# An antibody Fv against a Clostridium DUF5348 domain-containing protein

The starting design was an Fv that sat across the acidic strands and loops of its target, a DUF5348 domain-containing protein from Clostridium.

Starting design: VH: QVQLQQPGAELVKPGASVKLSCKASGYTFTDYFMHWVKQRPGRGLEWIGRIAPEYGGTAYNEKFKSKATLTVDKPSSTAYMALSSLTSADSAVYYCARQGITPSESTLYWGQGTTLTVSS VL: QAVVTQESALTTSPGETVTLTCRSSTGAVTDRNRPNWVQEKPDHLFTGLIGGTSDRAPGVPARFSGSLIGDKAALTITGGQTEDEAIYFCALKFGDLRVFGGGTKLTVL

Target: MEKQEFQVGDMIYCIDEDYREFEDIVVSVELERDGTICYTGDNGWDFFKEDIGKEIFRTREERSKFLSRP

Folding the sequences together gives this model.
Amino acid sequence: MEKQEFQVGDMIYCIDEDYREFEDIVVSVELERDGTICYTGDNGWDFFKEDIGKEIFRTREERSKFLSRP
Amino acid sequence: QVQLQQPGAELVKPGASVKLSCKASGYTFTDYFMHWVKQRPGRGLEWIGRIAPEYGGTAYNEKFKSKATLTVDKPSSTAYMALSSLTSADSAVYYCARQGITPSESTLYWGQGTTLTVSS
Amino acid sequence: QAVVTQESALTTSPGETVTLTCRSSTGAVTDRNRPNWVQEKPDHLFTGLIGGTSDRAPGVPARFSGSLIGDKAALTITGGQTEDEAIYFCALKFGDLRVFGGGTKLTVL
């Protein structure tokens, strides 16, 4: 079973396709038919475990570190 | 019973702004996204955007980002779409449509639509 | 921007099975695209039929079913009725965005 990484009410730190920063709040955590966990932000994004550390970050600091990579 | 009440018609002049309403009843307003959709005669459906009533998060079709602004009033369970700088191209039927915020509640429930006529 | 493509028109007969399809310009349609099916009848009467690929809305007749077939989402009407004559739209989710197809006009003769 996939480990739940976020819960409803958690703030998330995000980047878009143009690497612009924004924040959102998790409003849904739901188990999909294939056994993966779907997280939904208040802005309507669905995101998954593989997006964490790439487009979705736990803290502002982690996002900033990602964006400053060479 | 679930209802999405929209005014049947709006008549406005070019260059004006209008605020279209969608009053929801029969369900917990904050459990559902509200979508807005444009239909012109003989043309398909265009998705304008969506608003989440809990925290007010929005997403817009890029085509409509400078035209439409989505808001909600939680106490009255009412969603609004403001359209600015109206032209004849904005004449259309505009629908609100409800969708669950969870993936498992993903069917759409539609309002009856508001016919907007932009005419001098 | 993704383009969602449907058959322009299909004809069926009462009692026959017909399948409408919904294709994405970005690749294969999956459950993550949350395929939705909506019926439009005269005087702008819109009814949501199917969401999340296959989940039928309450009150929608069981003859309507949704699935993924090959690279496309599909709406199948098993044993079509004359009142099923309508325009059928699909909508696909791409991130936080939605895109409607052009609609399929179903004629029941």

Structures and outcomes alike came from computed predictions of the interface, not from measurements. Numbering is sequential along each chain and follows no antibody scheme. Binder residues carry VH or VL, and all others belong to the target.

CDR-H2 lay against target I25, V27, D42 and N43, with VH F33 on G44, while CDR-H3 reached E30 and C38. In CDR-L1, VL R34 formed salt bridges with E32 and D46, and VL R32 met F48 and E50. CDR-L3 covered G44 through D46.

## The heavy-chain loops and CDR-L1

Step 1 modeled VH G57→V + VH S104→I, which appeared to impair binding severely. The backbone of VH G57 had hydrogen-bonded to D42, and VH S104 had bonded to E30 through backbone and side chain. The variant could not be placed reliably. Valine may crowd the CDR-H2 turn, and isoleucine has no hydroxyl to offer.

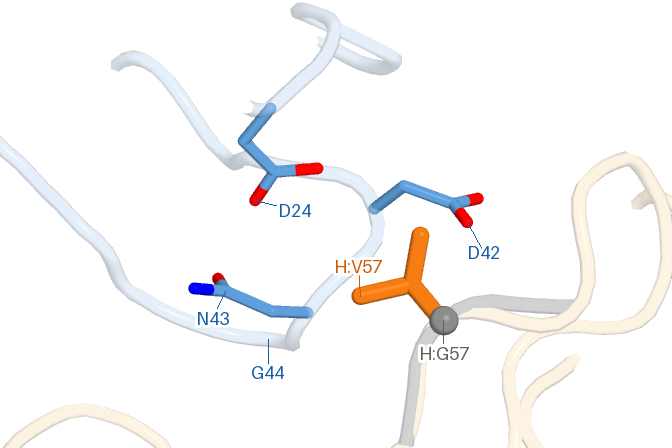
VH G57→V overlaid on the earlier pose near target D24, D42, N43 and G44, with the old side chain gray, the new one orange and target residues blue. Dashes in these pictures mark polar contacts in a single prediction; the text follows the consensus of the predictions, so the two can differ.

In step 2, VH I101→V + VL R34→Q made the predicted interaction far weaker than that of the running best, still the starting design. VH I101 had only grazed V27, S28 and T40, whereas VL R34 had paired with E32 and D46. No dependable pose emerged, but the lost charge seemed the likelier cause.

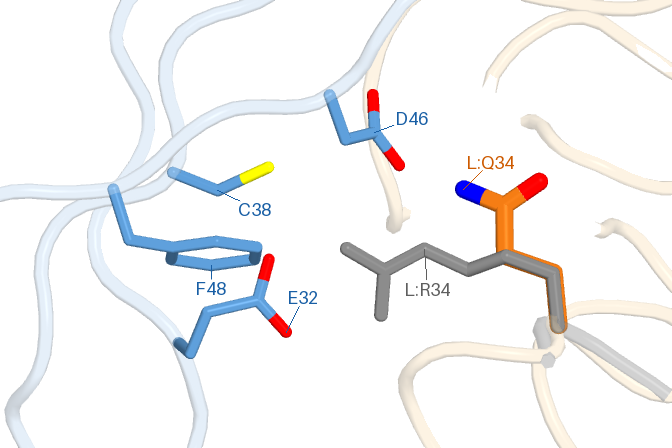
VL R34→Q overlaid on the earlier pose near target E32, C38, D46 and F48.

Introducing VH F33→Y + VH G57→A in step 3 sharply lowered predicted affinity. The original residues had met G44 and D42, respectively, and the variant's placement was uncertain. Adding just a hydroxyl and a methyl was enough, suggesting little spare room at one or both sites.

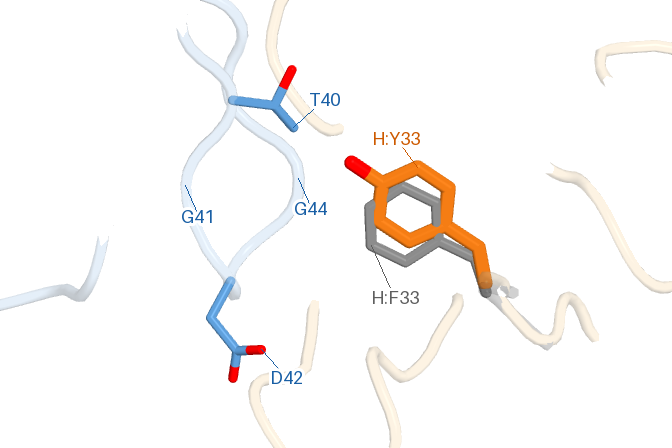
VH F33→Y overlaid on the earlier pose near target T40, G41, D42 and G44.

## CDR-L3 and CDR-H2

After VL G95→R + VL D96→Y in step 4, the binder was predicted to hold on more tightly, and it became the running best. Where glycine had merely brushed G44, VL R95 lay against E17 and W45 and formed salt bridges with E17 and E55. VL Y96 stayed on W45 but gave up the aspartate's hydrogen bond to it and its contact with G44. VL K93 also gained a salt bridge to D46. A more positive loop plausibly suited this acidic surface.

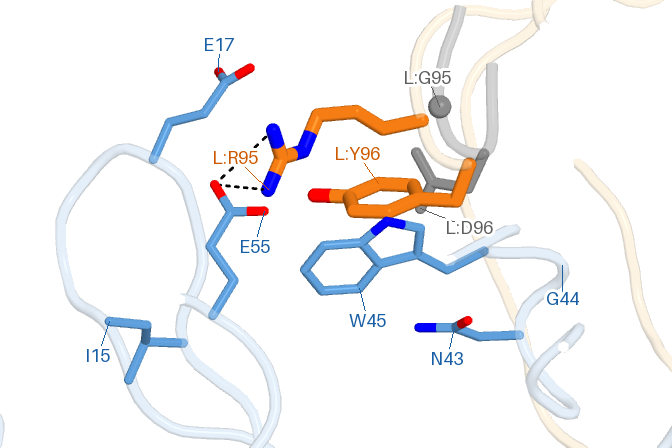
VL G95→R + VL D96→Y near target E17, G44, W45 and E55.

Step 5 modeled VH A52→N + VL T30→R, which appeared to enhance binding, and both were carried forward. VH N52 kept alanine's contact with D42 and added a hydrogen bond, as an amide can beside a carboxylate. VL position 30 had no lasting contact before or after, though its new charge might have helped from a distance. Elsewhere, VL R32 paired with D51 and VL Y96 reached F22 and N43, while VH Y55 left I25.

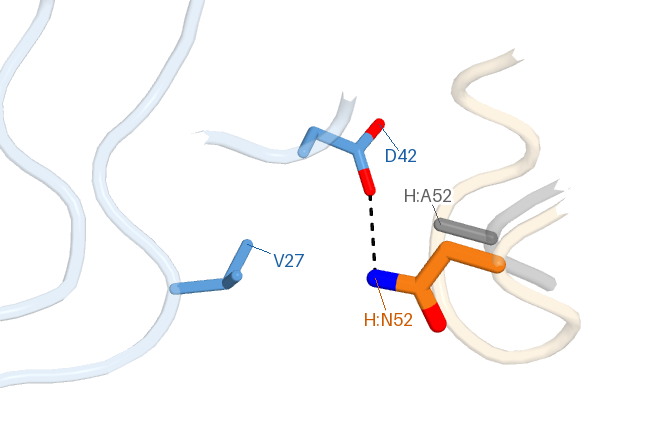
VH A52→N beside target V27 and D42.

Relative to the running best, VL D55→T + VL R95→P in step 6 made the computed interaction far weaker. VL position 55 stayed clear of the target. Proline only skimmed W45 and gave up the salt bridges to E17 and E55. Neighboring VL Y96 also lost F22 and N43, so the damage probably extended along the loop.

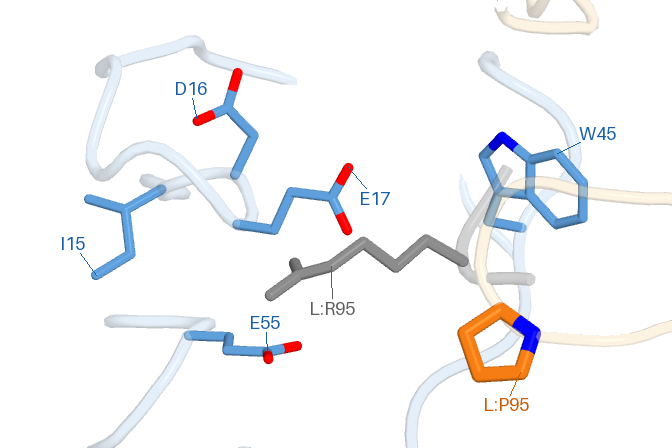
VL R95→P near target E17, W45 and E55.

Introducing VH T58→H + VL K93→Q in step 7 kept predicted affinity about level, and neither was adopted. VH position 58 remained at the fringe, near N43. VL Q93 lost the salt bridge to D46 but preserved the hydrogen bond to the G44 backbone, suggesting that the charge there was dispensable.

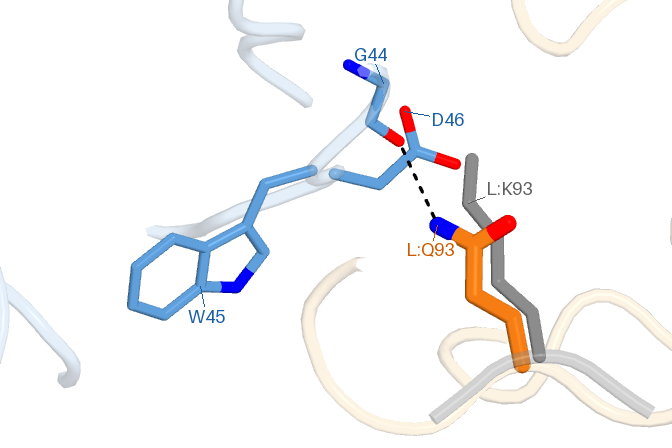
VL K93→Q beside target G44, W45 and D46.

After VH P103→G + VL Y96→S in step 8, the binder was expected to hold on far more loosely. Glycine traded proline's packing against E30 and C38 for a backbone hydrogen bond to E30, and VH S104 lost its side-chain bond there. VL S96 still met W45 but no longer F22 or N43. Losing the aromatic ring was a plausible cause, though the pairing left that open.

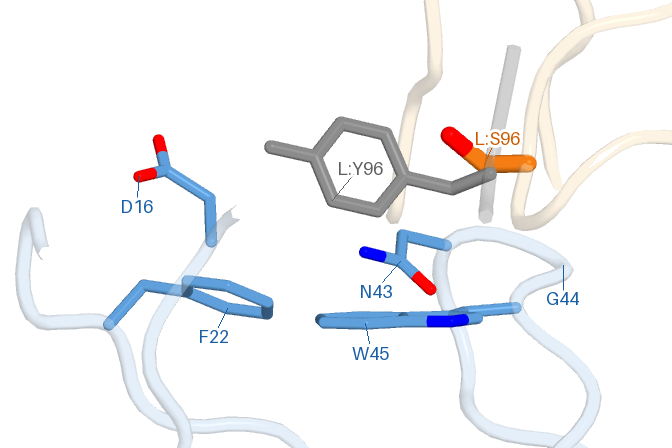
VL Y96→S near target F22, N43 and W45.

Step 9 modeled VH Y55→K + VL R95→S, which appeared to impair binding greatly. Tyrosine had rested on V27 and D42, whereas lysine hardly reached I25 and D42. VL S95 hydrogen-bonded to W45, probably poor compensation for arginine's salt bridges to E17 and E55. VH K65 also came close to the like-charged target R20.

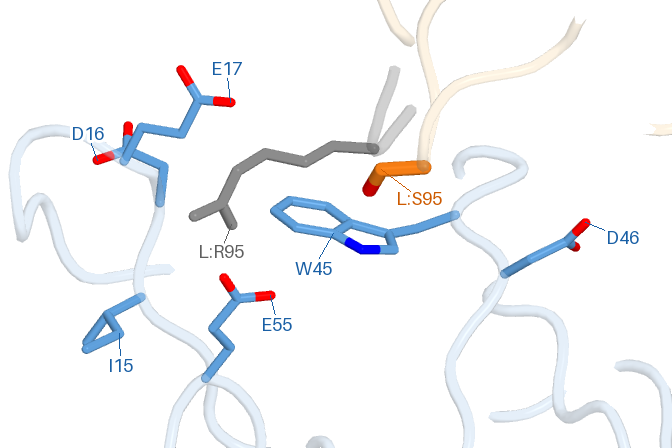
VL R95→S near target E17, W45 and E55.

## Around target E32, D46 and the D42 loop

In step 10, VH S104→G + VL R34→Y made the predicted interaction far weaker, leaving no trustworthy pose. The replacements removed the hydroxyl beside E30 and the positive charge between E32 and D46. A neutral ring seemed a poor match for those carboxylates.

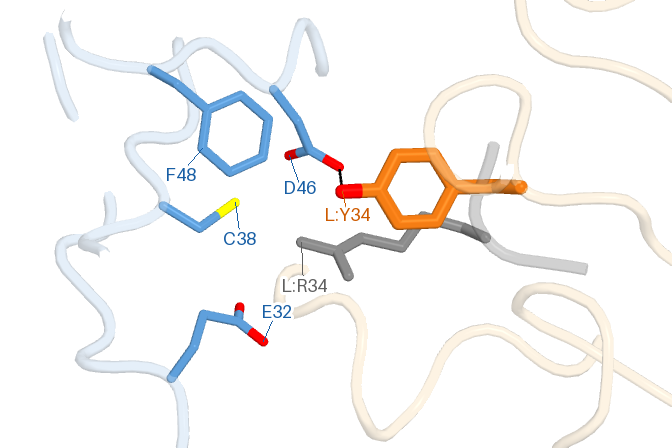
VL R34→Y near target E32, C38, D46 and F48.

Introducing VH G57→K + VL R34→L in step 11 lowered computed affinity drastically. The new contacts could not be assigned, but leucine cannot reproduce arginine's pairing with E32 and D46. Lysine might look attractive beside D42, yet it may not fit where the glycine backbone had approached so closely.

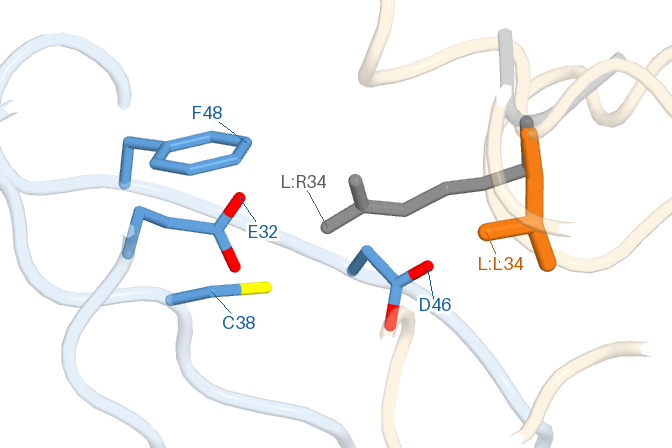
VL R34→L overlaid on the earlier pose near target E32, C38, D46 and F48.

After VH G57→R + VL Y96→S in step 12, the modeled grip was far looser. The glycine at D42 and the ring against F22, N43 and W45 were gone, and the binder found no convincing placement. Since VL S96 had still allowed a pose in step 8, suspicion for that fell on replacing the glycine.

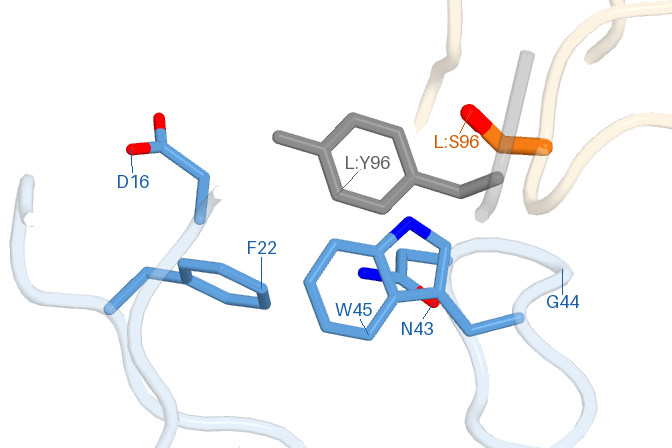
VL Y96→S with target D16, F22, N43, G44 and W45.

## CDR-H3 and the surrounding loops

Step 13 modeled VH P103→V + VL R98→T, which appeared to enhance binding and gave the new running best. Valine stayed against E30, let go of C38 and hydrogen-bonded to E30 through the backbone, where proline has no NH to donate. VL position 98 made no persistent target contact in either form, but an indirect effect on CDR-L3 remained possible.

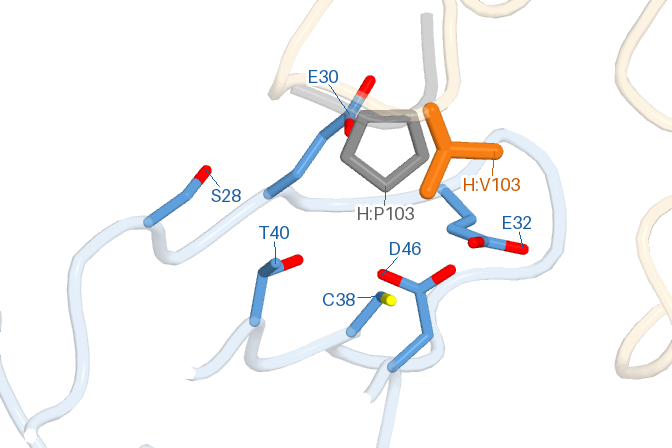
VH P103→V near target S28, E30 and C38.

Relative to that design, VH R50→P + VL R34→S in step 14 made the predicted interaction far weaker. Proline lost the hydrogen bond to the N43 backbone, and serine no longer engaged E32 or D46. New hydrogen bonds from VL G52 and VL S54 to target R33 apparently could not compensate.

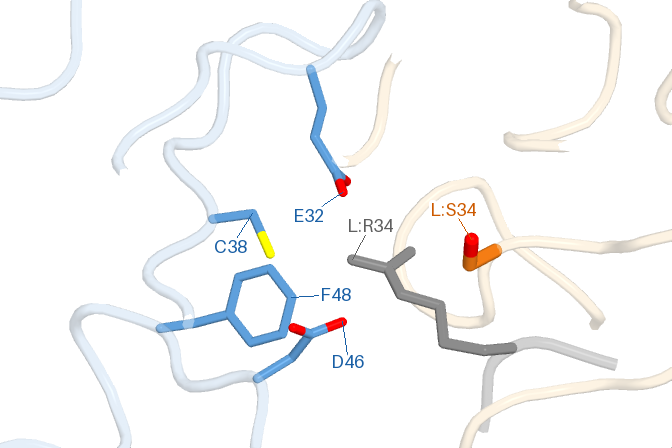
VL R34→S near target E32, C38, D46 and F48.

Introducing VH Y55→R + VL K93→I in step 15 greatly lowered expected affinity. VH R55 kept D42 but leaned on I25 instead of V27. VL I93 scarcely reached D46 and lost the bond to the G44 backbone. Glutamine had kept that bond in step 7, so its loss may have mattered, as may the missing tyrosine ring.

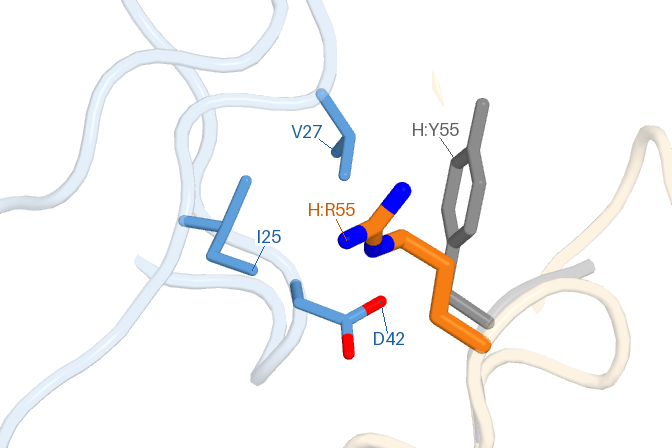
VH Y55→R beside target I25, V27 and D42.

After VH E54→Q + VH V103→P in step 16, the binder was predicted to hold on about as tightly as the running best, which stayed in place. VH position 54 remained out of steady contact. Proline recovered C38 and gave up the backbone bond to E30, casting doubt on that bond as the explanation for step 13.

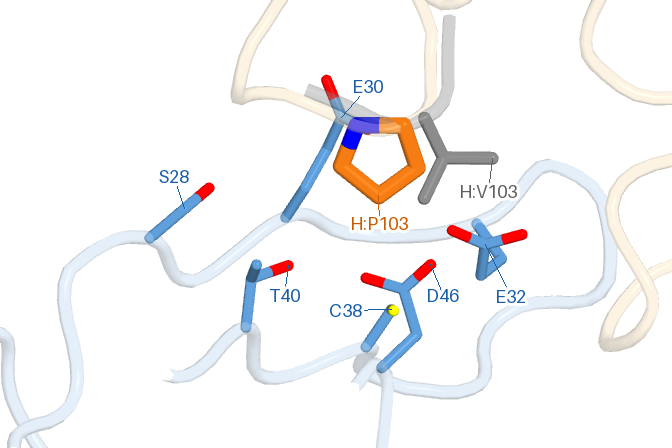
VH V103→P near target S28, E30 and C38.

Step 17 modeled VH T102→L + VH V103→G, which appeared to leave binding essentially unaffected, and neither was kept. Leucine, like threonine, only grazed S28 and E30. Glycine reduced valine's packing and hydrogen bond at E30 to a glancing contact, suggesting that these side chains contributed little.

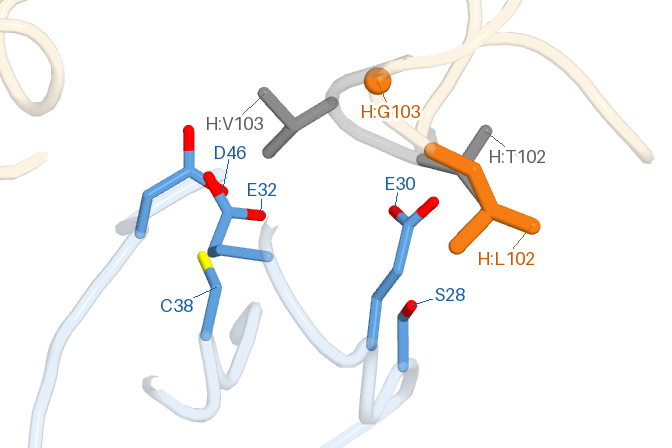
VH T102→L + VH V103→G near target S28, E30 and C38.

In step 18, VH R50→T + VL R34→M made the computed interaction weaker than that of the running best. Threonine lost the bond to the N43 backbone, and methionine only brushed D46, with no salt bridges. The penalty was smaller than in step 14, perhaps because methionine retained some of arginine's length or because threonine disturbed the backbone less than proline.

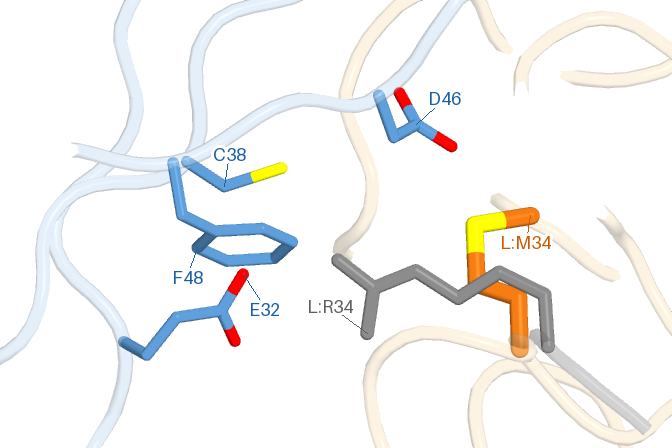
VL R34→M near target E32, C38, D46 and F48.

## The interface as a whole

The best design came from step 13 and was predicted to bind far better than the start, with a confidently modeled interface. It carried VH A52→N + VH P103→V + VL T30→R + VL G95→R + VL D96→Y + VL R98→T.

Final design: VH: QVQLQQPGAELVKPGASVKLSCKASGYTFTDYFMHWVKQRPGRGLEWIGRINPEYGGTAYNEKFKSKATLTVDKPSSTAYMALSSLTSADSAVYYCARQGITVSESTLYWGQGTTLTVSS VL: QAVVTQESALTTSPGETVTLTCRSSTGAVRDRNRPNWVQEKPDHLFTGLIGGTSDRAPGVPARFSGSLIGDKAALTITGGQTEDEAIYFCALKFRYLTVFGGGTKLTVL

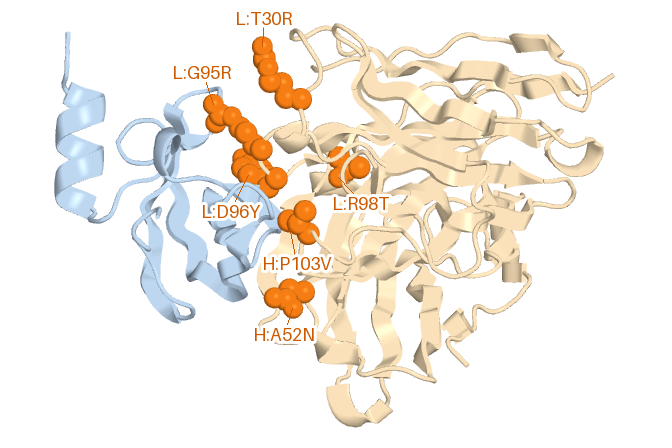
The final complex, with the target pale blue, the binder pale orange and side chains that differ from the start as orange spheres.

Because replacements came in pairs, preferences at single positions remained inferences. The predictions favored long, positive side chains facing the target's acids: VL R34 at E32 and D46, and VL R95 across E17, W45 and E55. VL R32 at D51 fitted that pattern but was never varied. They also favored aromatic rings at VL Y96, against F22 and W45, and at VH Y55, against V27 and D42.

Along the target's D42 to G44 stretch, the favored arrangement was a close fit with hydrogen-bond donors: VH G57 and VH N52 at D42, VH R50 at the N43 backbone, VH F33 against G44, and lysine or glutamine at VL position 93. VH S104 stayed at E30, while VH positions 102 and 103 looked tolerant in the final background.

The predictions argued most consistently against adding a side chain at VH G57, removing the charge of VL R34 or VL R95, and shrinking VL Y96 to serine.